Engineer: The target is a phosphocarrier protein from Bacillales, possibly a single domain of it: MMELTSPCKIPQKIDLTKVLRFVETADQFNSYIVIETNDTTINAKSVLGMCMLASGFINGPALLRTYGADADLALEQLKKLFAEGFGVDSEADQGH

The starting binder is an antibody Fv: VH: QITLKESGPTLVKPTQTLTLTCTFSGFSFSDVFFRISWIRQPPGKALEWLASIIASDFKHYNPSLKSRLTVTKDTSKNQVVLTMTNMDPVDTATYYCARVFDQTISYWGQGTLVTVSS VL: DIQMTQSPSSLSTSVGDRVTITCRASQDVFGMLAWYQQKPGKAPKLLIYDATNLESGVASRFSGSGSGTDFTFTISSLQPEDVATYFCQQSFIRPWTFGQGTKLEIK

A model of the two together, with the target as the first chain:
């Protein structure tokens, strides 16, 4: 079983739609996937856990960890989601 | 009250395709917290997870059976359908549908026994 | 696939006795383990999730413990209505897999 890690930055303005998109993406992989902070470990496939992350209950540096046969694919795909803030927002309200 | 009920044929001949329907109530399938899974238990043997589907039509299959399984949904009827091709006597089992909440199987249907025999 | 092995395969004991059933995973499942009760002719019922958490509405005489590969299910004081088959299930890595079950009977 492969185990990989990557630092991550928790996006601002995570709504329920973004949480569900992230969880559904994580759920595509057979691997175990977590987001680790100083005090807590959040299962990336748990809607409740990811909602707690989105509410701002989780502080400090975060680490994305994947464990399983497809852990490398999972890490790469989820790193992309972190970089995109869990998906593309509507651009209707963008200011200057 | 959450309920799930399996329906379909109880006797299938070898090589035929099995189609089972799971009809559920008491929760919204459009709510992406939930998924429906299919699980079977051959007589005297351990339960075997078969497949899952969520509202966005995302699906997972047990790799050992993936080529034979299809799961589809009809959200307007609160139904999920399992199709399994090329049935064999070793596929004789009680088939369950179940609700999964947050990666936990939280409610099970009553199950339906499917016998595969000439 | 992760193999789940239960012990014992059957157990006969008396009302009021403490019941212990074990489940061993072929690899670490990181506490992602559930216990189910299935009475004859009935649907399975979730009792314990994430190894130790009691499902809402489940009697407090039921409990789960363990970590790594070794997990234990306990009934603190057996009641007549607890006659059932009990089985564990890992949700760590797909495919999700189940123990073969432990049939519990009253003497």
């Amino acid at each position: 079983m492969m185990e990989l890690t990557s630092p991550c930055k928790i996006p601002q303005k995570i709504d329920l739609t973004k949480v569900l998109r992230f969880v559904e993406t994580a759920d595509q992989f057979n691997s175990y996937i977590v987001i680790e902070t100083n005090d807590t470990t959040i299962n990336a496939k748990s809607v409740l856990g990811m909602c707690m992350l989105a509410s701002g209950f989780i502080n400090g540096p975060a680490l994305l960890r994947t464990y399983g046969a497809d852990a490398d694919l999972a890490l790469e795909q989820l790193k992309k989601l972190f970089a995109e803030g869990f998906g593309v927002d509507s651009e209707a309200d963008q200011g200057h | 009250q959450i309920t799930l009920k399996e329906s379909g044929p109880t006797l299938v001949k070898p090589t035929q395709t099995l189609t089972l329907t799971c009809t559920f109530s008491g929760f919204s399938f459009s709510d992406v917290f939930f998924r429906i899974s299919w699980i079977r238990q051959p007589p005297g043997k351990a339960l075997e997870w078969l497949a899952s589907i969520i509202a966005s039509d995302f699906k997972h299959y047990n790799p050992s059976l993936k080529s034979r399984l299809t799961v589809t949904k009809d959200t307007s009827k609160n139904q999920v359908v399992l199709t399994m091709t090329n049935m064999d006597p070793v596929d004789t089992a009680t088939y369950y549908c179940a609700r999964v909440f947050d990666q936990t199987i939280s409610y099970w249907g009553q199950g339906t026994l499917v016998t595969v025999s000439s | 696939d992760i193999q789940m092995t239960q012990s014992p395969s059957s157990l006969s004991t008396s009302v009021g006795d403490r019941v212990t059933i074990t489940c061993r995973a072929s690899q670490d499942v990181f506490g992602m383990l559930a216990w189910y009760q299935q009475k004859p002719g009935k649907a399975p019922k979730l009792l314990i999730y994430d190894a130790t958490n009691l499902e809402s509405g489940v009697a407090s005489r039921f409990s789960g413990s363990g970590s790594g590969t070794d997990f234990t299910f306990t009934i603190s004081s057996l009641q007549p209505e607890d006659v059932a088959t009990y089985f564990c299930q890992q949700s760590f890595i797909r495919p999700w897999t189940f123990g073969q079950g432990t049939k519990l009977e009253i003497k």

How does it sit?

Analyst: All structures and outcomes here are computed from modelled interfaces, not measured. Binder residues carry HC or LC, for heavy or light chain, and unlabelled residues are the target's. Numbering is sequential along each chain.

HC Asp102 hydrogen-bonds to Ser46 and the Val47 backbone, while HC Phe33 and HC Phe101 cover Val47 and Leu48. HC Arg35 and LC Arg94 form salt bridges with Asp27. The second HC binding loop meets the helical residues Glu24 and Gln28, and the LC loops rest against Met1, Tyr32 and Tyr67.

Engineer: How does HC p.Asp102Arg change affinity for the target?

Analyst: It probably lowers it sharply. The aspartate, in the third HC loop, fits against Ser46 and Leu48 while making its hydrogen bonds. With arginine, no reliable binding pose emerges. A long, positive side chain is presumably a poor substitute for a compact hydrogen-bond acceptor.

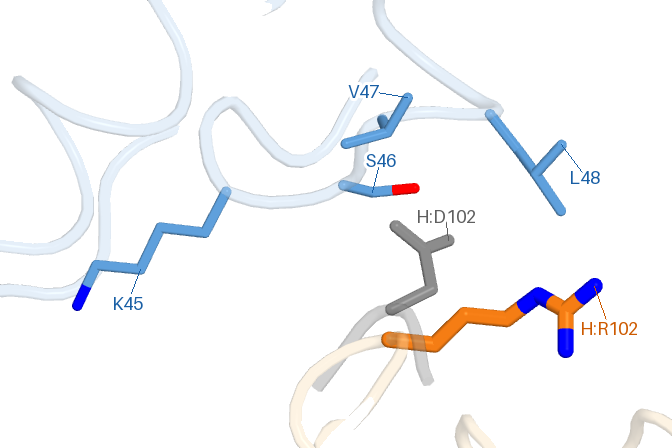
HC p.Asp102Arg beside target Lys45, Ser46, Val47 and Leu48, with the old side chain gray, the new one orange and target residues blue. Only one of the repeated predictions is pictured each time, with dashes for its possible hydrogen bonds; a bond that most other predictions lack is treated as absent in the text.

Engineer: If LC p.Met32Phe and LC p.Arg94Tyr are made together, does the binder lose grip?

Analyst: Yes, its predicted grip loosens greatly. LC Met32 originally touches Tyr32. LC Arg94, in the third LC loop, pairs with Asp27, hydrogen-bonds to the Asp27 and Phe29 backbone and leans on Asn30. The variant's placement is uncertain. Tyrosine cannot supply that salt bridge, but either change could contribute to the loss.

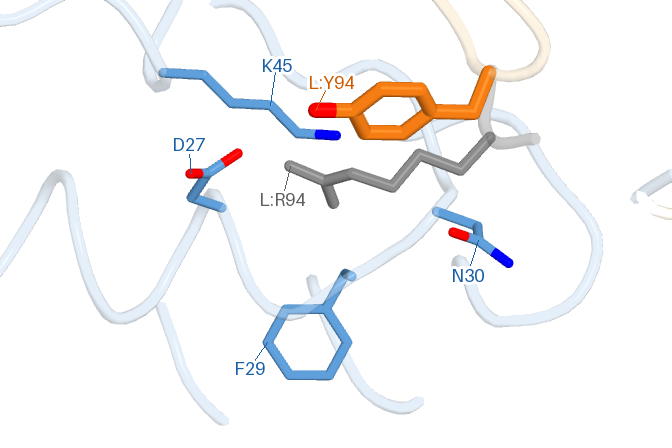
LC p.Arg94Tyr with target Asp27, Phe29, Asn30 and Lys45.

Engineer: Is HC p.Asp102Gly with LC p.Phe92Leu favourable or unfavourable?

Analyst: Unfavourable, by prediction. Glycine removes the carboxylate that engages Ser46 and Val47, and leucine replaces a ring lying against Tyr32 and Tyr67. The new contacts cannot be assigned with confidence, and this step alone cannot separate the two effects.

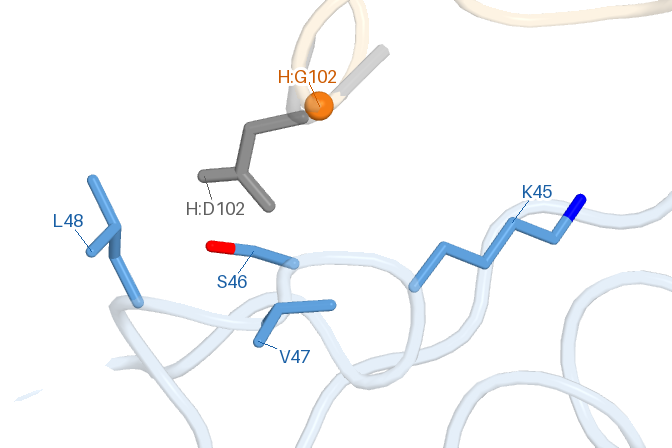
HC p.Asp102Gly, laid onto the earlier pose, with target Lys45 through Leu48.

Engineer: I'm thinking about HC p.Asp102Met. Worth it?

Analyst: Probably not; binding is predicted to fall steeply, with no dependable pose. Methionine could in principle pack against Leu48, but it cannot reproduce the aspartate's hydrogen bonds to Ser46 and Val47. That suggests hydrophobic contact is not enough here.

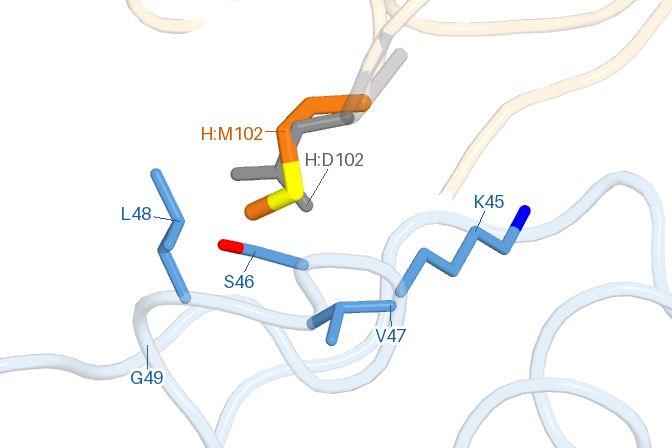
HC p.Asp102Met, placed on the earlier pose, with target Lys45 through Gly49.

Engineer: What's the verdict on LC p.Phe30Leu?

Analyst: Neutral, with predicted binding about the same. In the first LC loop, phenylalanine rests on Tyr67, whereas leucine rests on Tyr32. One hydrophobic contact appears to substitute for another. The change is not kept.

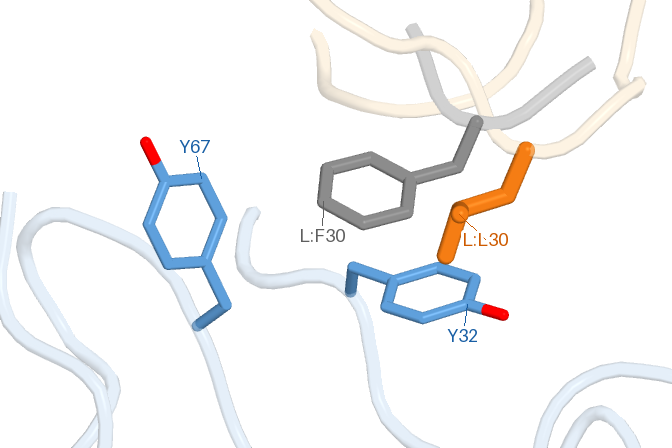
LC p.Phe30Leu with target Tyr32 and Tyr67.

Engineer: What does HC p.Asp102Gly alone do to affinity?

Analyst: It probably lowers it a great deal. Glycine has no side chain to offer Ser46, Val47 or Leu48, may make the loop floppier, and leaves the pose unresolved. The earlier pairing with LC p.Phe92Leu fares less badly, hinting that phenylalanine is not ideal at that LC position.

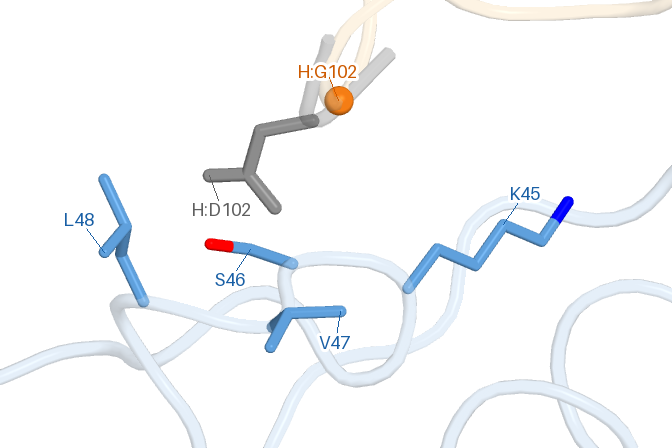
HC p.Asp102Gly, overlaid on the earlier pose, near target Lys45 through Leu48.

Engineer: Would LC p.Arg94Asn loosen the grip?

Analyst: Yes, it is expected to loosen, and the complex has no clear arrangement. Asparagine can donate hydrogen bonds, but it is neutral and probably too short to replace arginine's links to Asp27 and the Phe29 backbone.

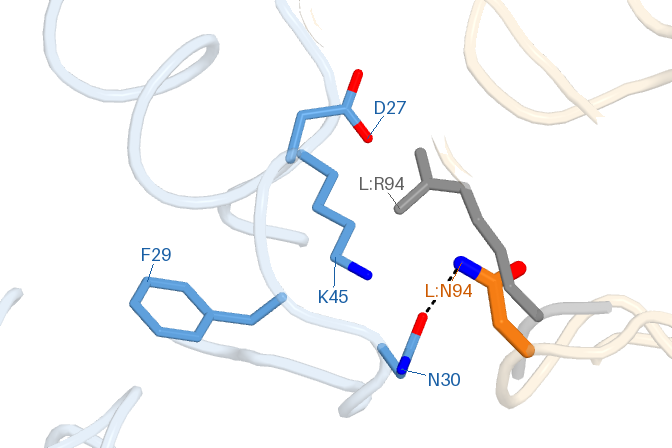
LC p.Arg94Asn with target Asp27, Phe29, Asn30 and Lys45.

Engineer: Tell me whether HC p.Asp102Tyr is favourable for binding.

Analyst: It is predicted to be strongly unfavourable. There is no trustworthy pose to inspect, but a hydroxyl on a bulky ring seems unable to stand in for aspartate at Ser46 and Val47. Since tiny and large replacements both suffer, the missing carboxylate is the likeliest common cause.

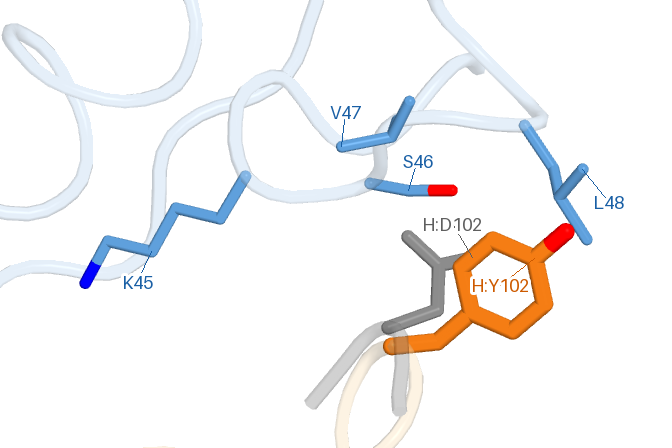
HC p.Asp102Tyr, laid onto the earlier pose, with target Lys45 through Leu48.

Engineer: Is HC p.Phe58Arg together with LC p.Ile93Val worth making?

Analyst: Probably, yes. A large gain in binding is predicted, and this becomes the best design so far. HC Phe58 lies against Gln28; arginine keeps that contact and reaches Glu24, adding a salt bridge and a hydrogen bond to its backbone. LC Val93 retains isoleucine's Met1 contact and adds Ser31. Elsewhere, LC Arg94 gains a backbone-to-backbone hydrogen bond with Asn30, while HC His60 stops packing against Asp27. Pairing a positive charge with this acidic helix is a plausible explanation, though neither change is tested alone.

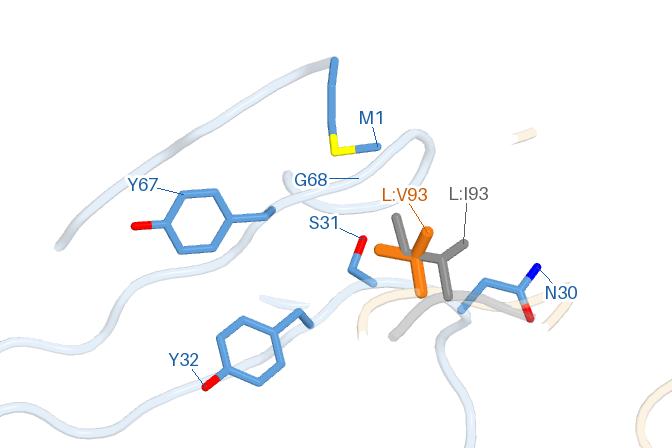
LC p.Ile93Val with target Met1, Asn30, Ser31, Tyr32, Tyr67 and Gly68.

Engineer: With both carried forward, what's the verdict on HC p.Phe101Met plus LC p.Arg94Gly?

Analyst: Unfavourable, with much weaker predicted binding. This step replaces the ring covering Leu48 and removes the arginine side chain that engages Asp27, Phe29 and Asn30. The variant cannot be placed reliably. Losing arginine fits the earlier declines, but methionine's share is unknown.

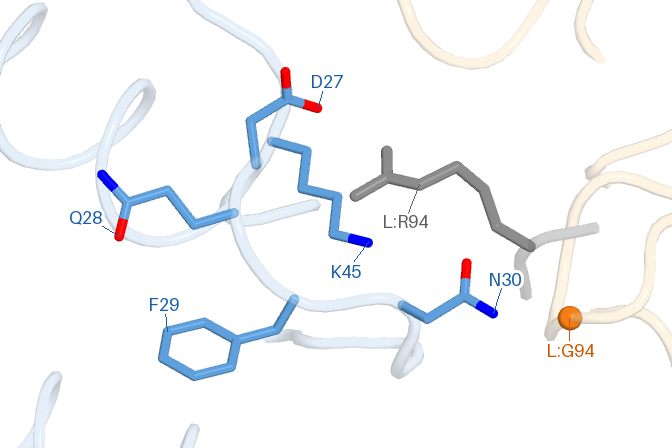
LC p.Arg94Gly with target Asp27 through Asn30 and Lys45.

Engineer: How does HC p.Phe33Leu affect affinity?

Analyst: It probably lowers it. In the best design so far, this phenylalanine in the first HC loop spans Val47 and Leu48. Leucine reaches only Val47, so the broader ring seems to cover the hydrophobic patch better.

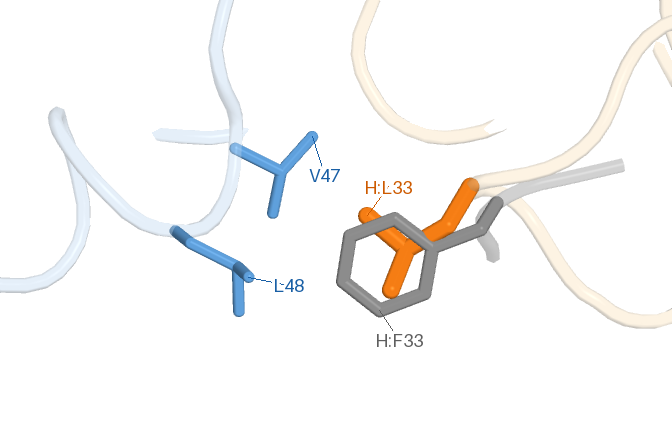
HC p.Phe33Leu with target Val47 and Leu48.

Engineer: Would a variant with LC p.Arg94Asp lose its hold?

Analyst: Yes, its modelled hold weakens severely, and no convincing pose remains. Aspartate would put a negative charge where arginine pairs with Asp27 and donates hydrogen bonds to the target backbone. Nearby Lys45 might make an acid look attractive, but those interactions apparently matter more than relieving repulsion from the lysine.

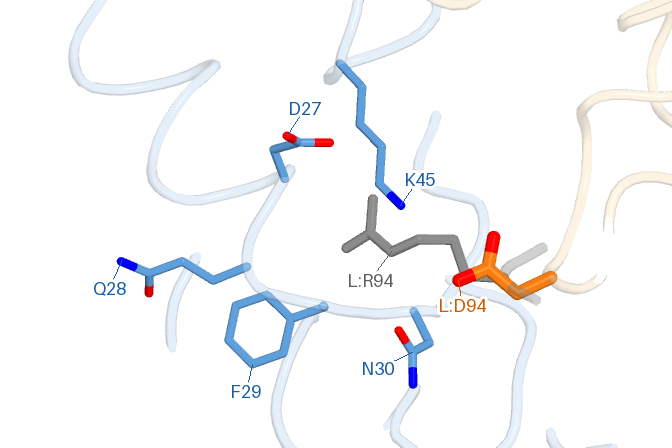
LC p.Arg94Asp with target Asp27 through Asn30 and Lys45.

Engineer: Is LC p.Met32Glu favourable or unfavourable?

Analyst: Favourable in the predictions, so it joins the best design so far. Methionine and glutamate both lie against Tyr32 from the first LC loop, so the contacts at this step do not explain the gain. A polar tip may simply suit the surroundings better.

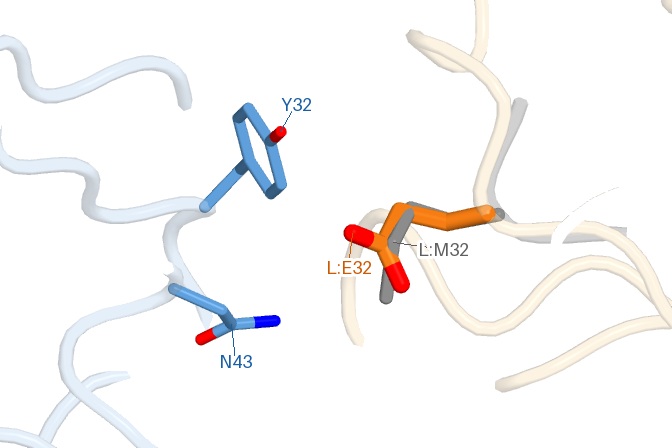
LC p.Met32Glu with target Tyr32 and Asn43.

Engineer: I'm considering HC p.Gln103Gly with LC p.Phe30Arg. Worth it?

Analyst: Probably not; binding is predicted to fall. HC Gln103 rests against Lys45, while glycine makes no lasting contact. LC Phe30 by now touches both Tyr32 and Tyr67. Arginine keeps Tyr32 and forms a salt bridge with Glu3, but gives up Tyr67 and approaches the positive Arg65. HC Phe33 and HC Asp102 also lose Leu48, and the latter loses its Val47 hydrogen bond. The new salt bridge seems insufficient to offset all this, though neither change can be singled out.

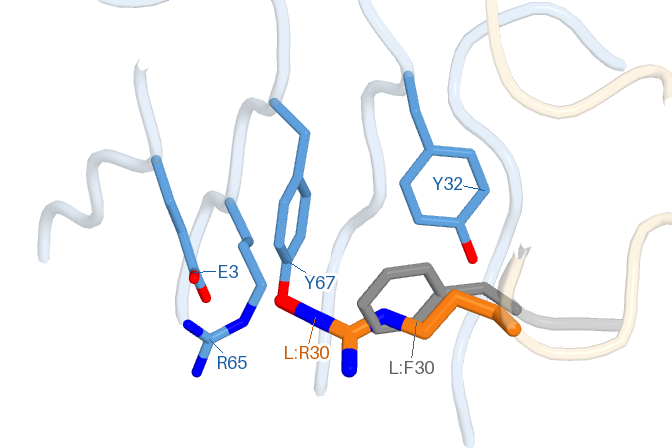
LC p.Phe30Arg with target Glu3, Tyr32, Arg65 and Tyr67.

Engineer: And the verdict on HC p.Ser56Gly?

Analyst: Neutral; computed binding is essentially unchanged. The serine's hydrogen bond to Glu24 disappears, and glycine finds no steady partner, but HC His60 in the same loop gains a hydrogen bond to Asp27. That may compensate, or the serine's bond may be worth little. Serine stays.

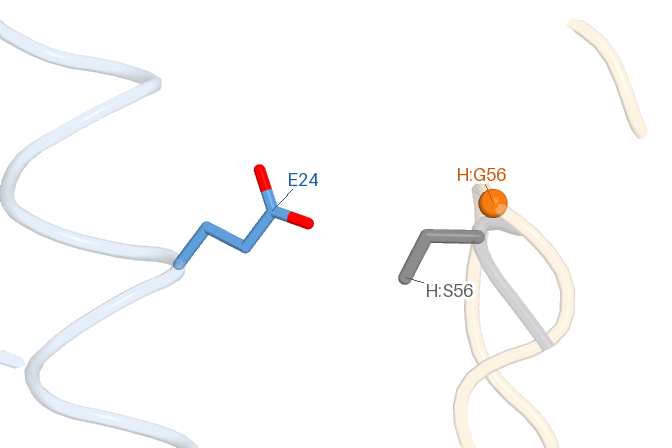
HC p.Ser56Gly with target Glu24.

Engineer: How does LC p.Val93Trp change affinity?

Analyst: It probably lowers it substantially. Valine at this stage touches Ser31. Tryptophan reaches Met1, Tyr32 and Tyr67, and the binder shifts. HC Phe33 trades Leu48 for Leu20, while HC Ser56 and HC His60 lose their hydrogen bonds to Glu24 and the Asp27 backbone. HC Asp102 does gain contacts with Val47 and Leu48, but the bulky ring appears to win its packing at the expense of the wider fit.

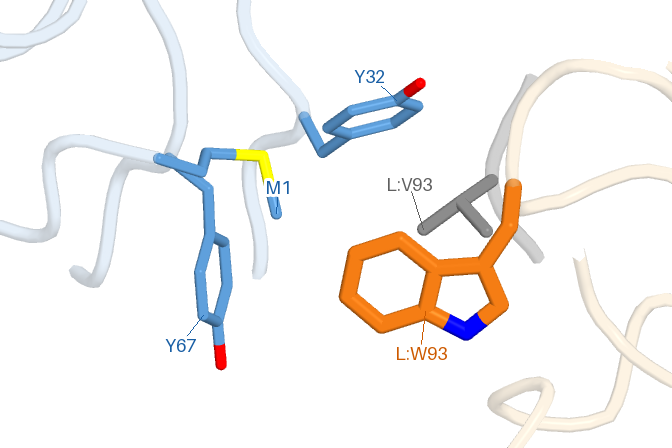
LC p.Val93Trp, with the old binder laid onto the new pose, beside target Met1, Tyr32 and Tyr67.

Engineer: If LC p.Phe92Ala is made, does the binder lose grip?

Analyst: No, its grip is predicted to tighten, and the change is kept. Phenylalanine lies against Tyr32 and Tyr67. Alanine gives up Tyr67 but still touches Tyr32 and forms a backbone-to-backbone hydrogen bond with it. LC Gln27 now hydrogen-bonds to Tyr67, LC Val93 exchanges Ser31 for Tyr67, and HC Asp102 gains a bond to the Leu48 backbone. Removing the ring plausibly lets the loop settle against the target's strand.

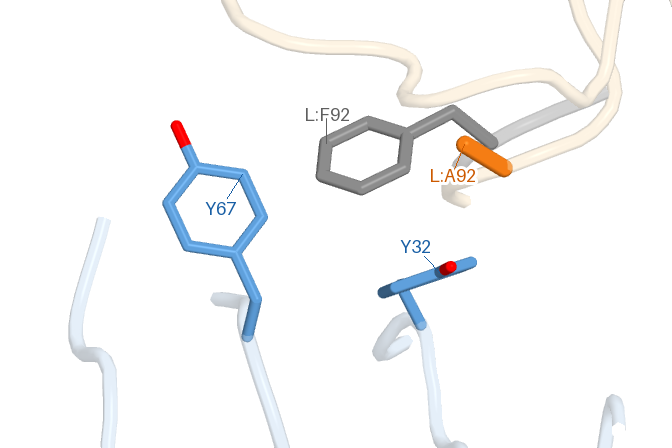
LC p.Phe92Ala with target Tyr32 and Tyr67.

Engineer: Which design is best overall?

Analyst: The one combining HC p.Phe58Arg, LC p.Met32Glu, LC p.Phe92Ala and LC p.Ile93Val: VH: QITLKESGPTLVKPTQTLTLTCTFSGFSFSDVFFRISWIRQPPGKALEWLASIIASDRKHYNPSLKSRLTVTKDTSKNQVVLTMTNMDPVDTATYYCARVFDQTISYWGQGTLVTVSS VL: DIQMTQSPSSLSTSVGDRVTITCRASQDVFGELAWYQQKPGKAPKLLIYDATNLESGVASRFSGSGSGTDFTFTISSLQPEDVATYFCQQSAVRPWTFGQGTKLEIK

It is predicted to bind far better than the start. Its interface is modelled with confidence and also includes hydrogen bonds from LC Glu32 to Asn43 and from HC Gln103 to the Lys45 backbone.

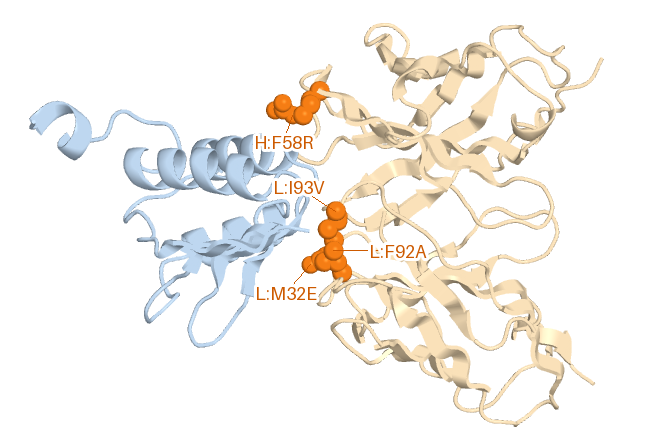
The whole final complex, with the target pale blue, the binder pale orange and side chains that differ from the start as orange spheres.

Engineer: So what does this target want from a binder?

Analyst: The predictions favour two charged anchors. HC Asp102 offers a short carboxylate to Ser46 and the backbone of Val47 and Leu48. LC Arg94 offers a long, positive hydrogen-bond donor to Asp27, Phe29 and Asn30. Every variant replacing either has weaker predicted binding.

Around them, the predictions favour aromatic cover for Val47 and Leu48, most clearly from HC Phe33. The preferred design also faces Asp27 and Glu24 with HC Arg35 and HC Arg58, although the former is never varied and support for the latter comes from a paired change. Near Tyr32, glutamate is favoured over methionine at LC position 32, and a small side chain at LC position 92 appears to let the backbones pair. LC position 30 tolerates leucine, and HC position 56 tolerates glycine.

They argue against removing or reversing either anchor's charge, trimming HC Phe33 to leucine, or crowding LC position 93 with a large ring whose extra contacts come with a shift of the whole binder.